The target was the KilA-N domain of the putative KilA-N domain-containing protein R878 from Acanthamoeba polyphaga mimivirus: NYSKGKFGNFHVVIMKKNGYMNATKLCDNISNKYKNKKFKHWNENKNSKELIEELSNFLKLPKNELIILKKGGTNTEIRGSYAHPVLITHIAYWISPKFAVRIGFCMEEW

The starting binder was a 126-residue nanobody: QVQLQESGGGLVQPGGSLRLSCAASGFSVSDDPMYWVRQAPEKGLEWVSTISGTSGTTYYKDSVKGRFTVSRDNAKNTLYLQMNSLKPEDAAQYYCAKPLGFAVAPFLPLGPLLYRGQGTQVTVSS

Predicted complex (target, then binder):
Amino acid sequence: NYSKGKFGNFHVVIMKKNGYMNATKLCDNISNKYKNKKFKHWNENKNSKELIEELSNFLKLPKNELIILKKGGTNTEIRGSYAHPVLITHIAYWISPKFAVRIGFCMEEW
Amino acid sequence: QVQLQESGGGLVQPGGSLRLSCAASGFSVSDDPMYWVRQAPEKGLEWVSTISGTSGTTYYKDSVKGRFTVSRDNAKNTLYLQMNSLKPEDAAQYYCAKPLGFAVAPFLPLGPLLYRGQGTQVTVSS
């Protein structure tokens, strides 16, 4: 149900059925380098909320189907919030421009 | 293998009703967003309605809102479109569809990005 991959030195987890990427793990995996770059913080940002609302209207999908929380169970490797690829590009840029460029090329292969 | 098969079309008079069905196999209709789209002669695909995945939230094109109702029966793995108060401009080939991967905008010309069936013809004549 899930794929694991690497973007450079960063491990990513992707939900196979819809192509959504684990934004929680994405942010956590680089937090040592970019302290305070947690998915929770991005998600609380006003600009991020406006982006999510616009994407919801554009795609005709509710917000809880653009960001899907996978919680519970014993498999800690797959826990977290899985976000639509459009949101991932904006999360990556928020983390750093260098990371955003790398993610952008990988998403073209999606 | 994903398959979608639409049925229930036909000829009706203006003001009439039809219920379209979309039998699905190879996936669960509750797992993905599902769309109804239509195509009139010499026109592109036009989005009509969406039912979201697990939430089951419904969305409609403004011109059909209040007249059409999308629903699903998860036990039968079937999507429905109840069409009431049909107008001549509703005449079209109707398709149910799902995204090939992640969700895309159904109002764009996204035919290659959607998995859809063969369609069912709706004709409205006075």

The site on the target comprised a stretch from Lys16 to Tyr20, a partly helical run from Phe58 to Ile68, and His84 and Pro85. Numbering is sequential along each chain, not by an antibody scheme, and residues are the binder's unless marked as the target's. All structures and binding effects were computed, not measured, and may be mistaken.

The first mutant changed Gly101 to Met and Ala105 to Pro in CDR3. Neither old residue had assignable contacts, since the starting nanobody could not be placed reliably. The pair was predicted to improve binding and gave the working design, the base for further mutations. Met101 lay against target Asn18 and Gly19, and Pro105 against target Phe58 and Leu59. Added nonpolar surface and a stiffer loop may both have helped.

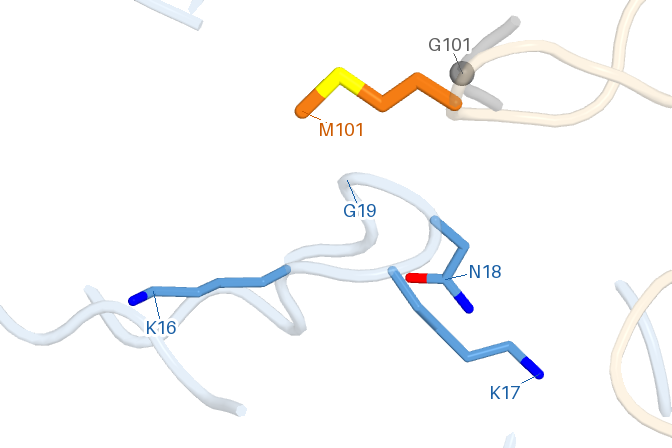
Gly101 to Met beside target Lys16 to Gly19, with the old residue gray, the new one orange and the target blue. In every panel, a dashed line is a polar contact in that particular model; only those that persist from model to model count as bonds in the text.

Next came Thr54 to Ile, Ser55 to Glu, Phe102 to Tyr and Phe107 to Val. Thr54 had hydrogen-bonded to target Glu65, which Ser55 grazed, and Phe107 had touched target Phe58. Phe102 had paired backbones with target Asn18 and rested on target Tyr20, His84 and Pro85. The mutant scored below the working design. It docked differently, with Tyr102 on target Lys6 and the other three disengaged. Repulsion between Glu55 and target Glu65 may have contributed.

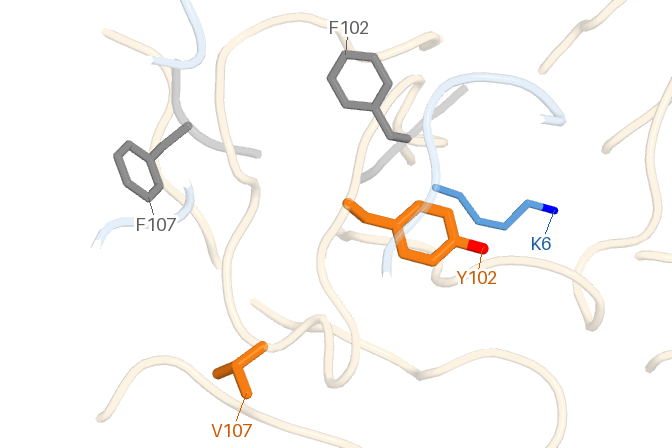
Phe102 to Tyr and Phe107 to Val with target Lys6, the old binder overlaid on the new pose.

Thr54 to Ile and Phe102 to Tyr were then combined with Asp32 to Tyr and Pro106 to Glu. Asp32, in CDR1, had brushed target Lys17, and Pro106 had leaned on target Lys60. The modelled interaction got much weaker, leaving no dependable pose to explain why.

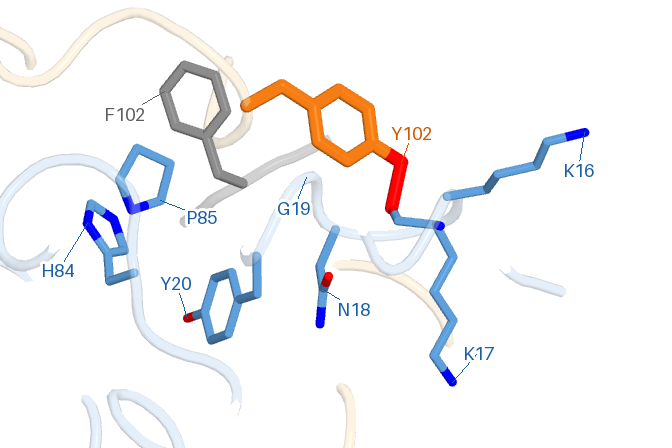
Phe102 to Tyr with target Asn18, Tyr20, His84 and Pro85.

Another mutant carried Ser28 to Thr, Ser55 to Arg, Met101 to Phe and Pro106 to Glu. Ser28 had been free and Ser55 peripheral, while Met101 and Pro106 had met target Asn18 and Lys60, respectively. It was a far poorer predicted binder and could not be docked convincingly, perhaps because two packing residues changed at once.

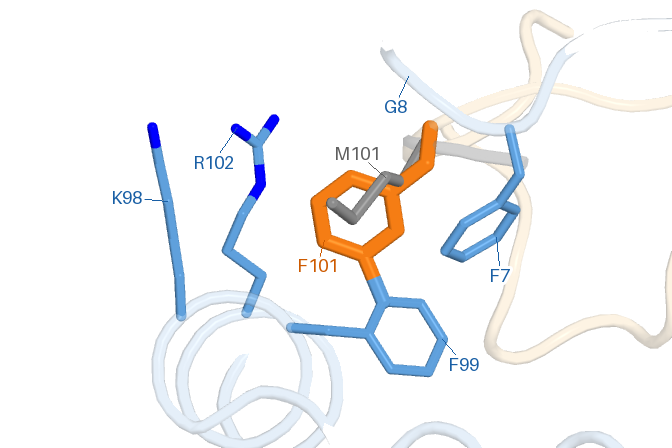
Met101 to Phe with target Phe7, Phe99 and Arg102, the old binder overlaid on the new pose.

Asp32 to Tyr, Thr54 to Ile and Phe102 to Tyr returned as a trio, altering the neighbours of target Lys17, Glu65 and Tyr20. They were predicted to impair binding, and placement was again uncertain. The loss was smaller than when Glu106 had accompanied them, suggesting that Pro106 contributed packing or rigidity.

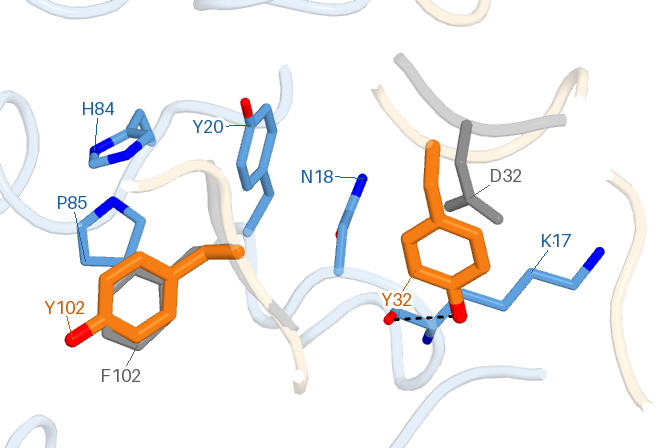
Phe102 to Tyr and Asp32 to Tyr with target Lys17, Asn18, Tyr20, His84 and Pro85.

Gly53 to Ala was paired with Pro106 to Glu. The glycine backbone had hydrogen-bonded to target Glu65, and the proline had touched target Lys60. This mutant scored far below the working design and had no trustworthy pose. A nearby lysine was apparently not enough to make glutamate suit position 106.

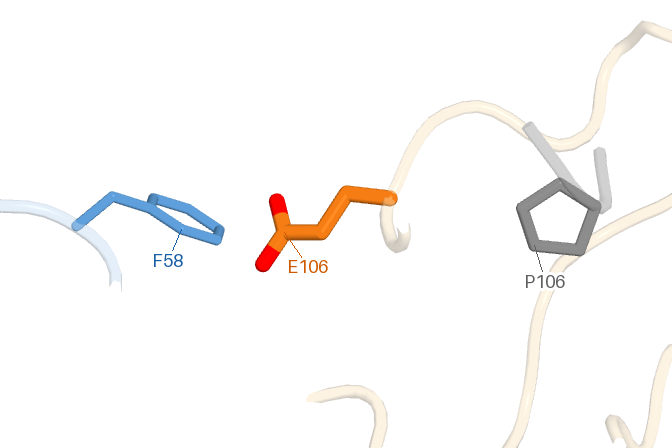
Pro106 to Glu with target Phe58, the old binder overlaid on the new pose.

Asp32 to Tyr and Val104 to Ser replaced residues that had only skimmed target Lys17 and Leu59. The result was expected to be a much weaker binder, and its position was unresolved. Such light contacts hardly explained the size of the loss.

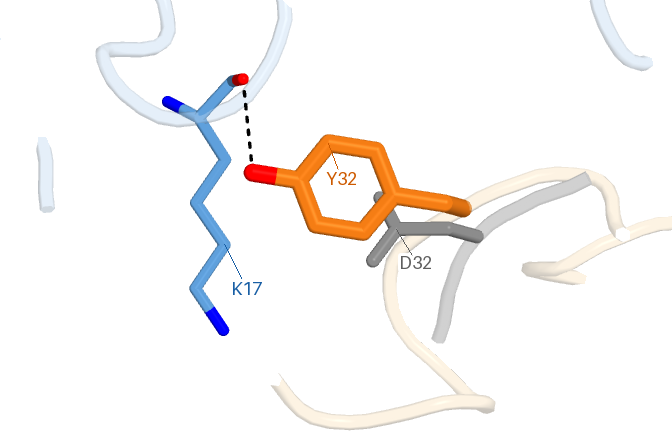
Asp32 to Tyr with target Lys17.

Val104 to Ser, beside target Leu59, was also tried with Phe102 to Tyr, at the ring resting on target Tyr20. Predicted binding fell sharply, again without a reliable pose. The shared serine was the natural suspect, since valine may have helped shape CDR3.

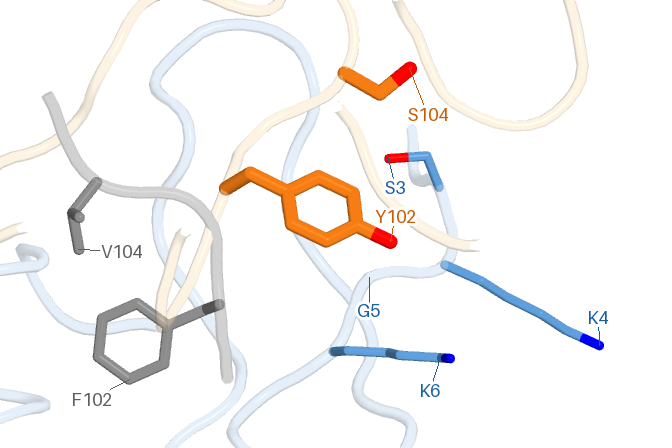
Phe102 to Tyr and Val104 to Ser with target Ser3 to Lys6, the old binder overlaid on the new pose.

The next mutant joined Gly53 to Ala, Thr54 to Ile, Phe102 to Tyr and Leu113 to Gly. The first two positions had bonded to target Glu65, Phe102 had sat on the target's Tyr20 patch, and Leu113 had lacked a steady partner. The modelled interaction got stronger, and all four entered the working design. Ala53 and Ile54 kept the backbone bonds to target Glu65, while Ile54 traded threonine's side-chain bond for packing against target Asn64, Glu65 and Ile68. Tyr102 preserved phenylalanine's contacts, and Gly113 stayed free. The new packing plausibly helped, though no mutation was isolated. That Ile54 and Tyr102 were accepted here cast suspicion on Tyr32 in the earlier trio.

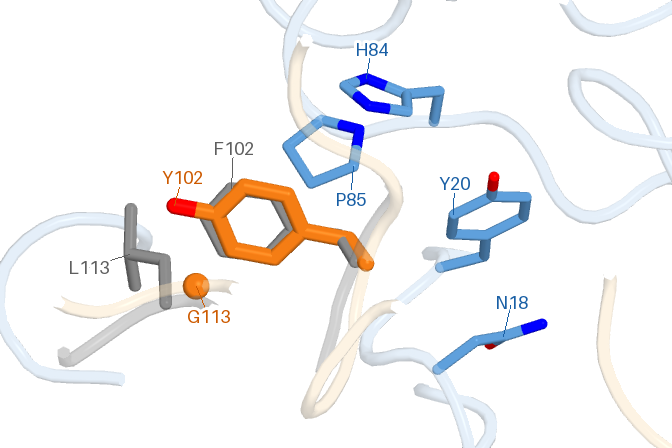
Phe102 to Tyr and Leu113 to Gly with target Asn18, Tyr20, His84 and Pro85.

Phe107 to Ser, Leu110 to Lys and Pro112 to Glu followed in CDR3. Only Phe107 had engaged the target, at Phe58 and Lys60. This mutant scored above the working design and replaced it. None of the new residues held a lasting contact, so the interface did not explain the gain. Polar side chains may simply have suited an exposed part of the loop.

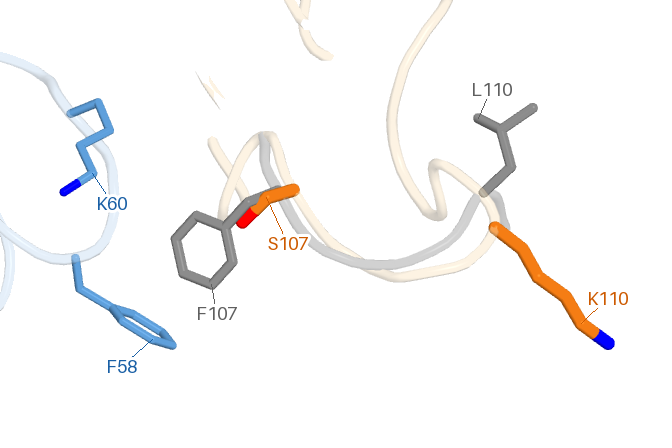
Phe107 to Ser and Leu110 to Lys with target Phe58 and Lys60.

Tyr59 to Leu and Met101 to His changed a ring lying on target Pro62 and the side chain covering target Asn18 and Gly19. The mutant was a poorer predicted binder. Leu59 reached target Leu61 and Pro62, and CDR2 gained hydrogen bonds, but His101 disengaged and Tyr102 lost its backbone bond to target Asn18. Histidine probably could not reproduce methionine's flexible, nonpolar fit.

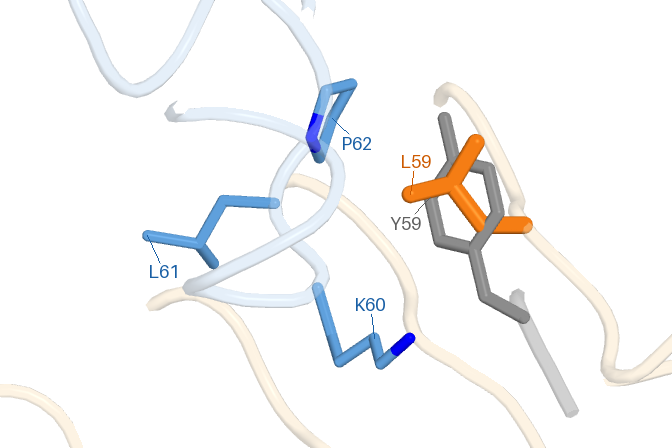
Tyr59 to Leu with target Lys60, Leu61 and Pro62.

Then came Asp32 to Tyr, Met101 to Ile and Pro106 to Glu. By now Asp32 formed a salt bridge with target Lys17, Met101 still covered target Asn18, and Pro106 touched target Leu59 and Lys60. The set was predicted to impair binding severely. No credible pose emerged, plausibly because the charge pair and the proline went together.

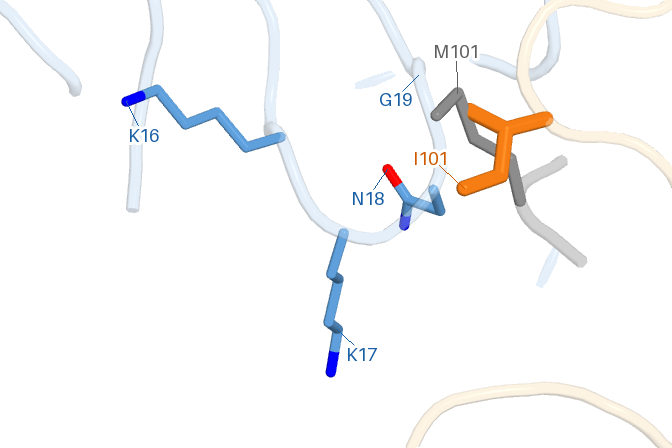
Met101 to Ile with target Lys16 to Gly19.

Tyr35 to Phe accompanied Met101 to Glu, at the contact with target Asn18 and Gly19. Tyr35 had hydrogen-bonded to the backbone of target Leu59 and lain against target Lys60 and Leu61. The modelled interaction got weaker. Phe35 kept the packing without the bond, Glu101 lost contact, and Ile54 gave up its backbone bond to target Glu65. Either the missing hydroxyl or the new charge could have been responsible.

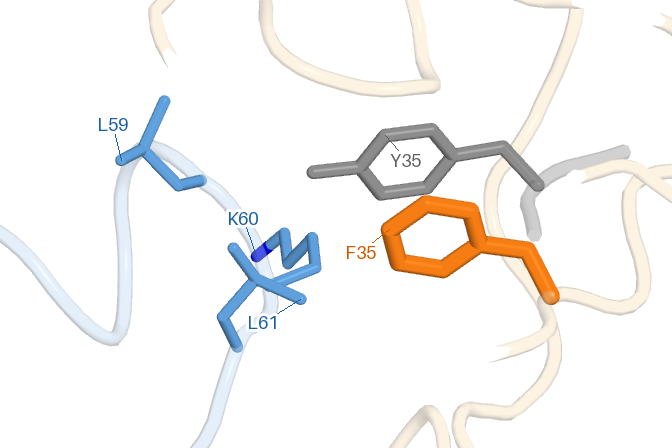
Tyr35 to Phe with target Leu59, Lys60 and Leu61.

Ser28 to Thr and Pro109 to Ser, both off the interface, were combined with Met101 to Ile and Val104 to Ser, beside target Asn18 and Leu59 respectively. The mutant scored far below the working design. Ile101 retained methionine's partners, but Ser104 made no steady contact and the Asp32 salt bridge disappeared. This again suggested a structural role for Val104.

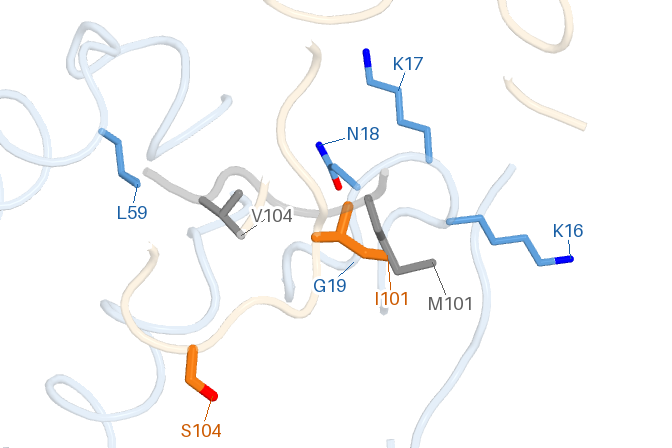
Met101 to Ile and Val104 to Ser with target Lys16 to Gly19 and Leu59.

Ser55 to Tyr and Ala103 to Phe introduced two rings. Ser55 had grazed target Asn64, and the Ala103 backbone had bonded to target His84. The result was expected to be a weaker binder. Tyr55 gained contacts with target Asn64 and Glu65, but Phe103 lost the backbone bond, and Asp31 and Asp32 released target Lys17. The extra bulk probably shifted the loops.

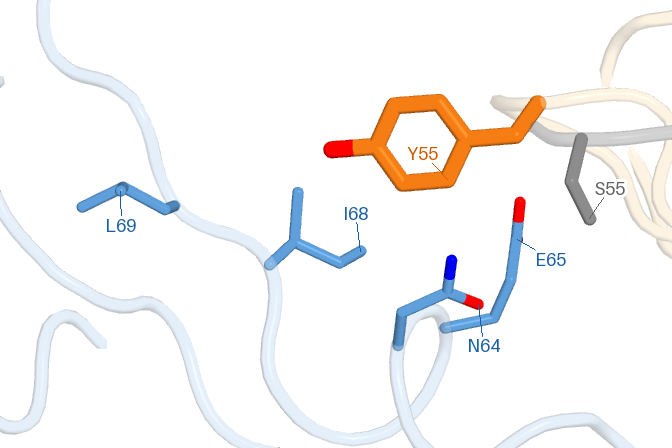
Ser55 to Tyr with target Asn64, Glu65, Ile68 and Leu69.

Met101 to Ile and Pro106 to Glu were also tested with Glu112 to Lys. Met101 had rested on target Asn18 and Gly19 and Pro106 on target Leu59 and Lys60, while Glu112 had been free. This was a far poorer predicted binder with no reliable placement, like every mutant carrying Glu106.

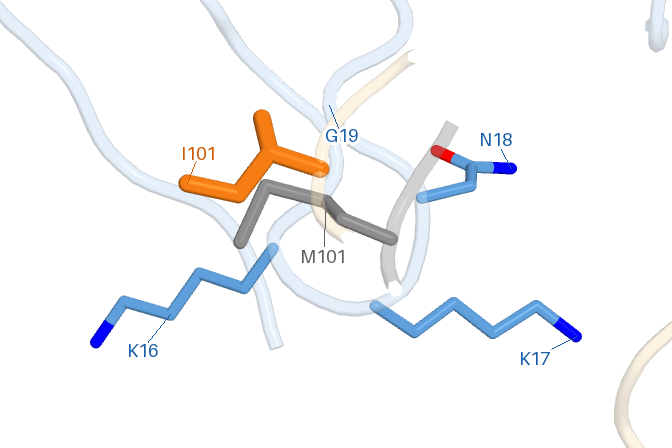
Met101 to Ile with target Lys16, Lys17, Asn18 and Gly19.

The best design thus carried Gly53 to Ala, Thr54 to Ile, Gly101 to Met, Phe102 to Tyr, Ala105 to Pro, Phe107 to Ser, Leu110 to Lys, Pro112 to Glu and Leu113 to Gly. It was a far better predicted binder than the start, with an interface modelled at moderate confidence.

Its sequence was: QVQLQESGGGLVQPGGSLRLSCAASGFSVSDDPMYWVRQAPEKGLEWVSTISAISGTTYYKDSVKGRFTVSRDNAKNTLYLQMNSLKPEDAAQYYCAKPLMYAVPPSLPKGEGLYRGQGTQVTVSS

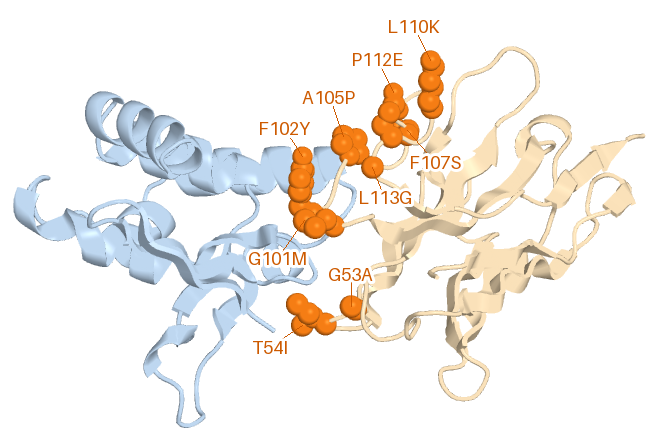
The final complex, with the target pale blue, the binder pale orange and side chains that differ from the start as orange spheres.

Against this target, the predictions favored a largely nonpolar CDR3 segment: flexible Met101 on target Asn18 and Gly19, an aromatic residue at 102 on target Tyr20 and Pro85, a small Ala103 bonding through its backbone to target His84, then Val104 and prolines at 105 and 106 along target Phe58 to Lys60. Around it, they favored acidic Asp32 opposite target Lys17, the Tyr35 hydroxyl at the backbone of target Leu59, and Ala53 and Ile54 offering their backbones to target Glu65. Polar residues suited 107, 110 and 112. The predictions ran most strongly against mutants containing Glu106 or Ser104, and also against those with Tyr32, a replacement for Met101, or larger residues at 55 or 103, although these mutations were always tested alongside others.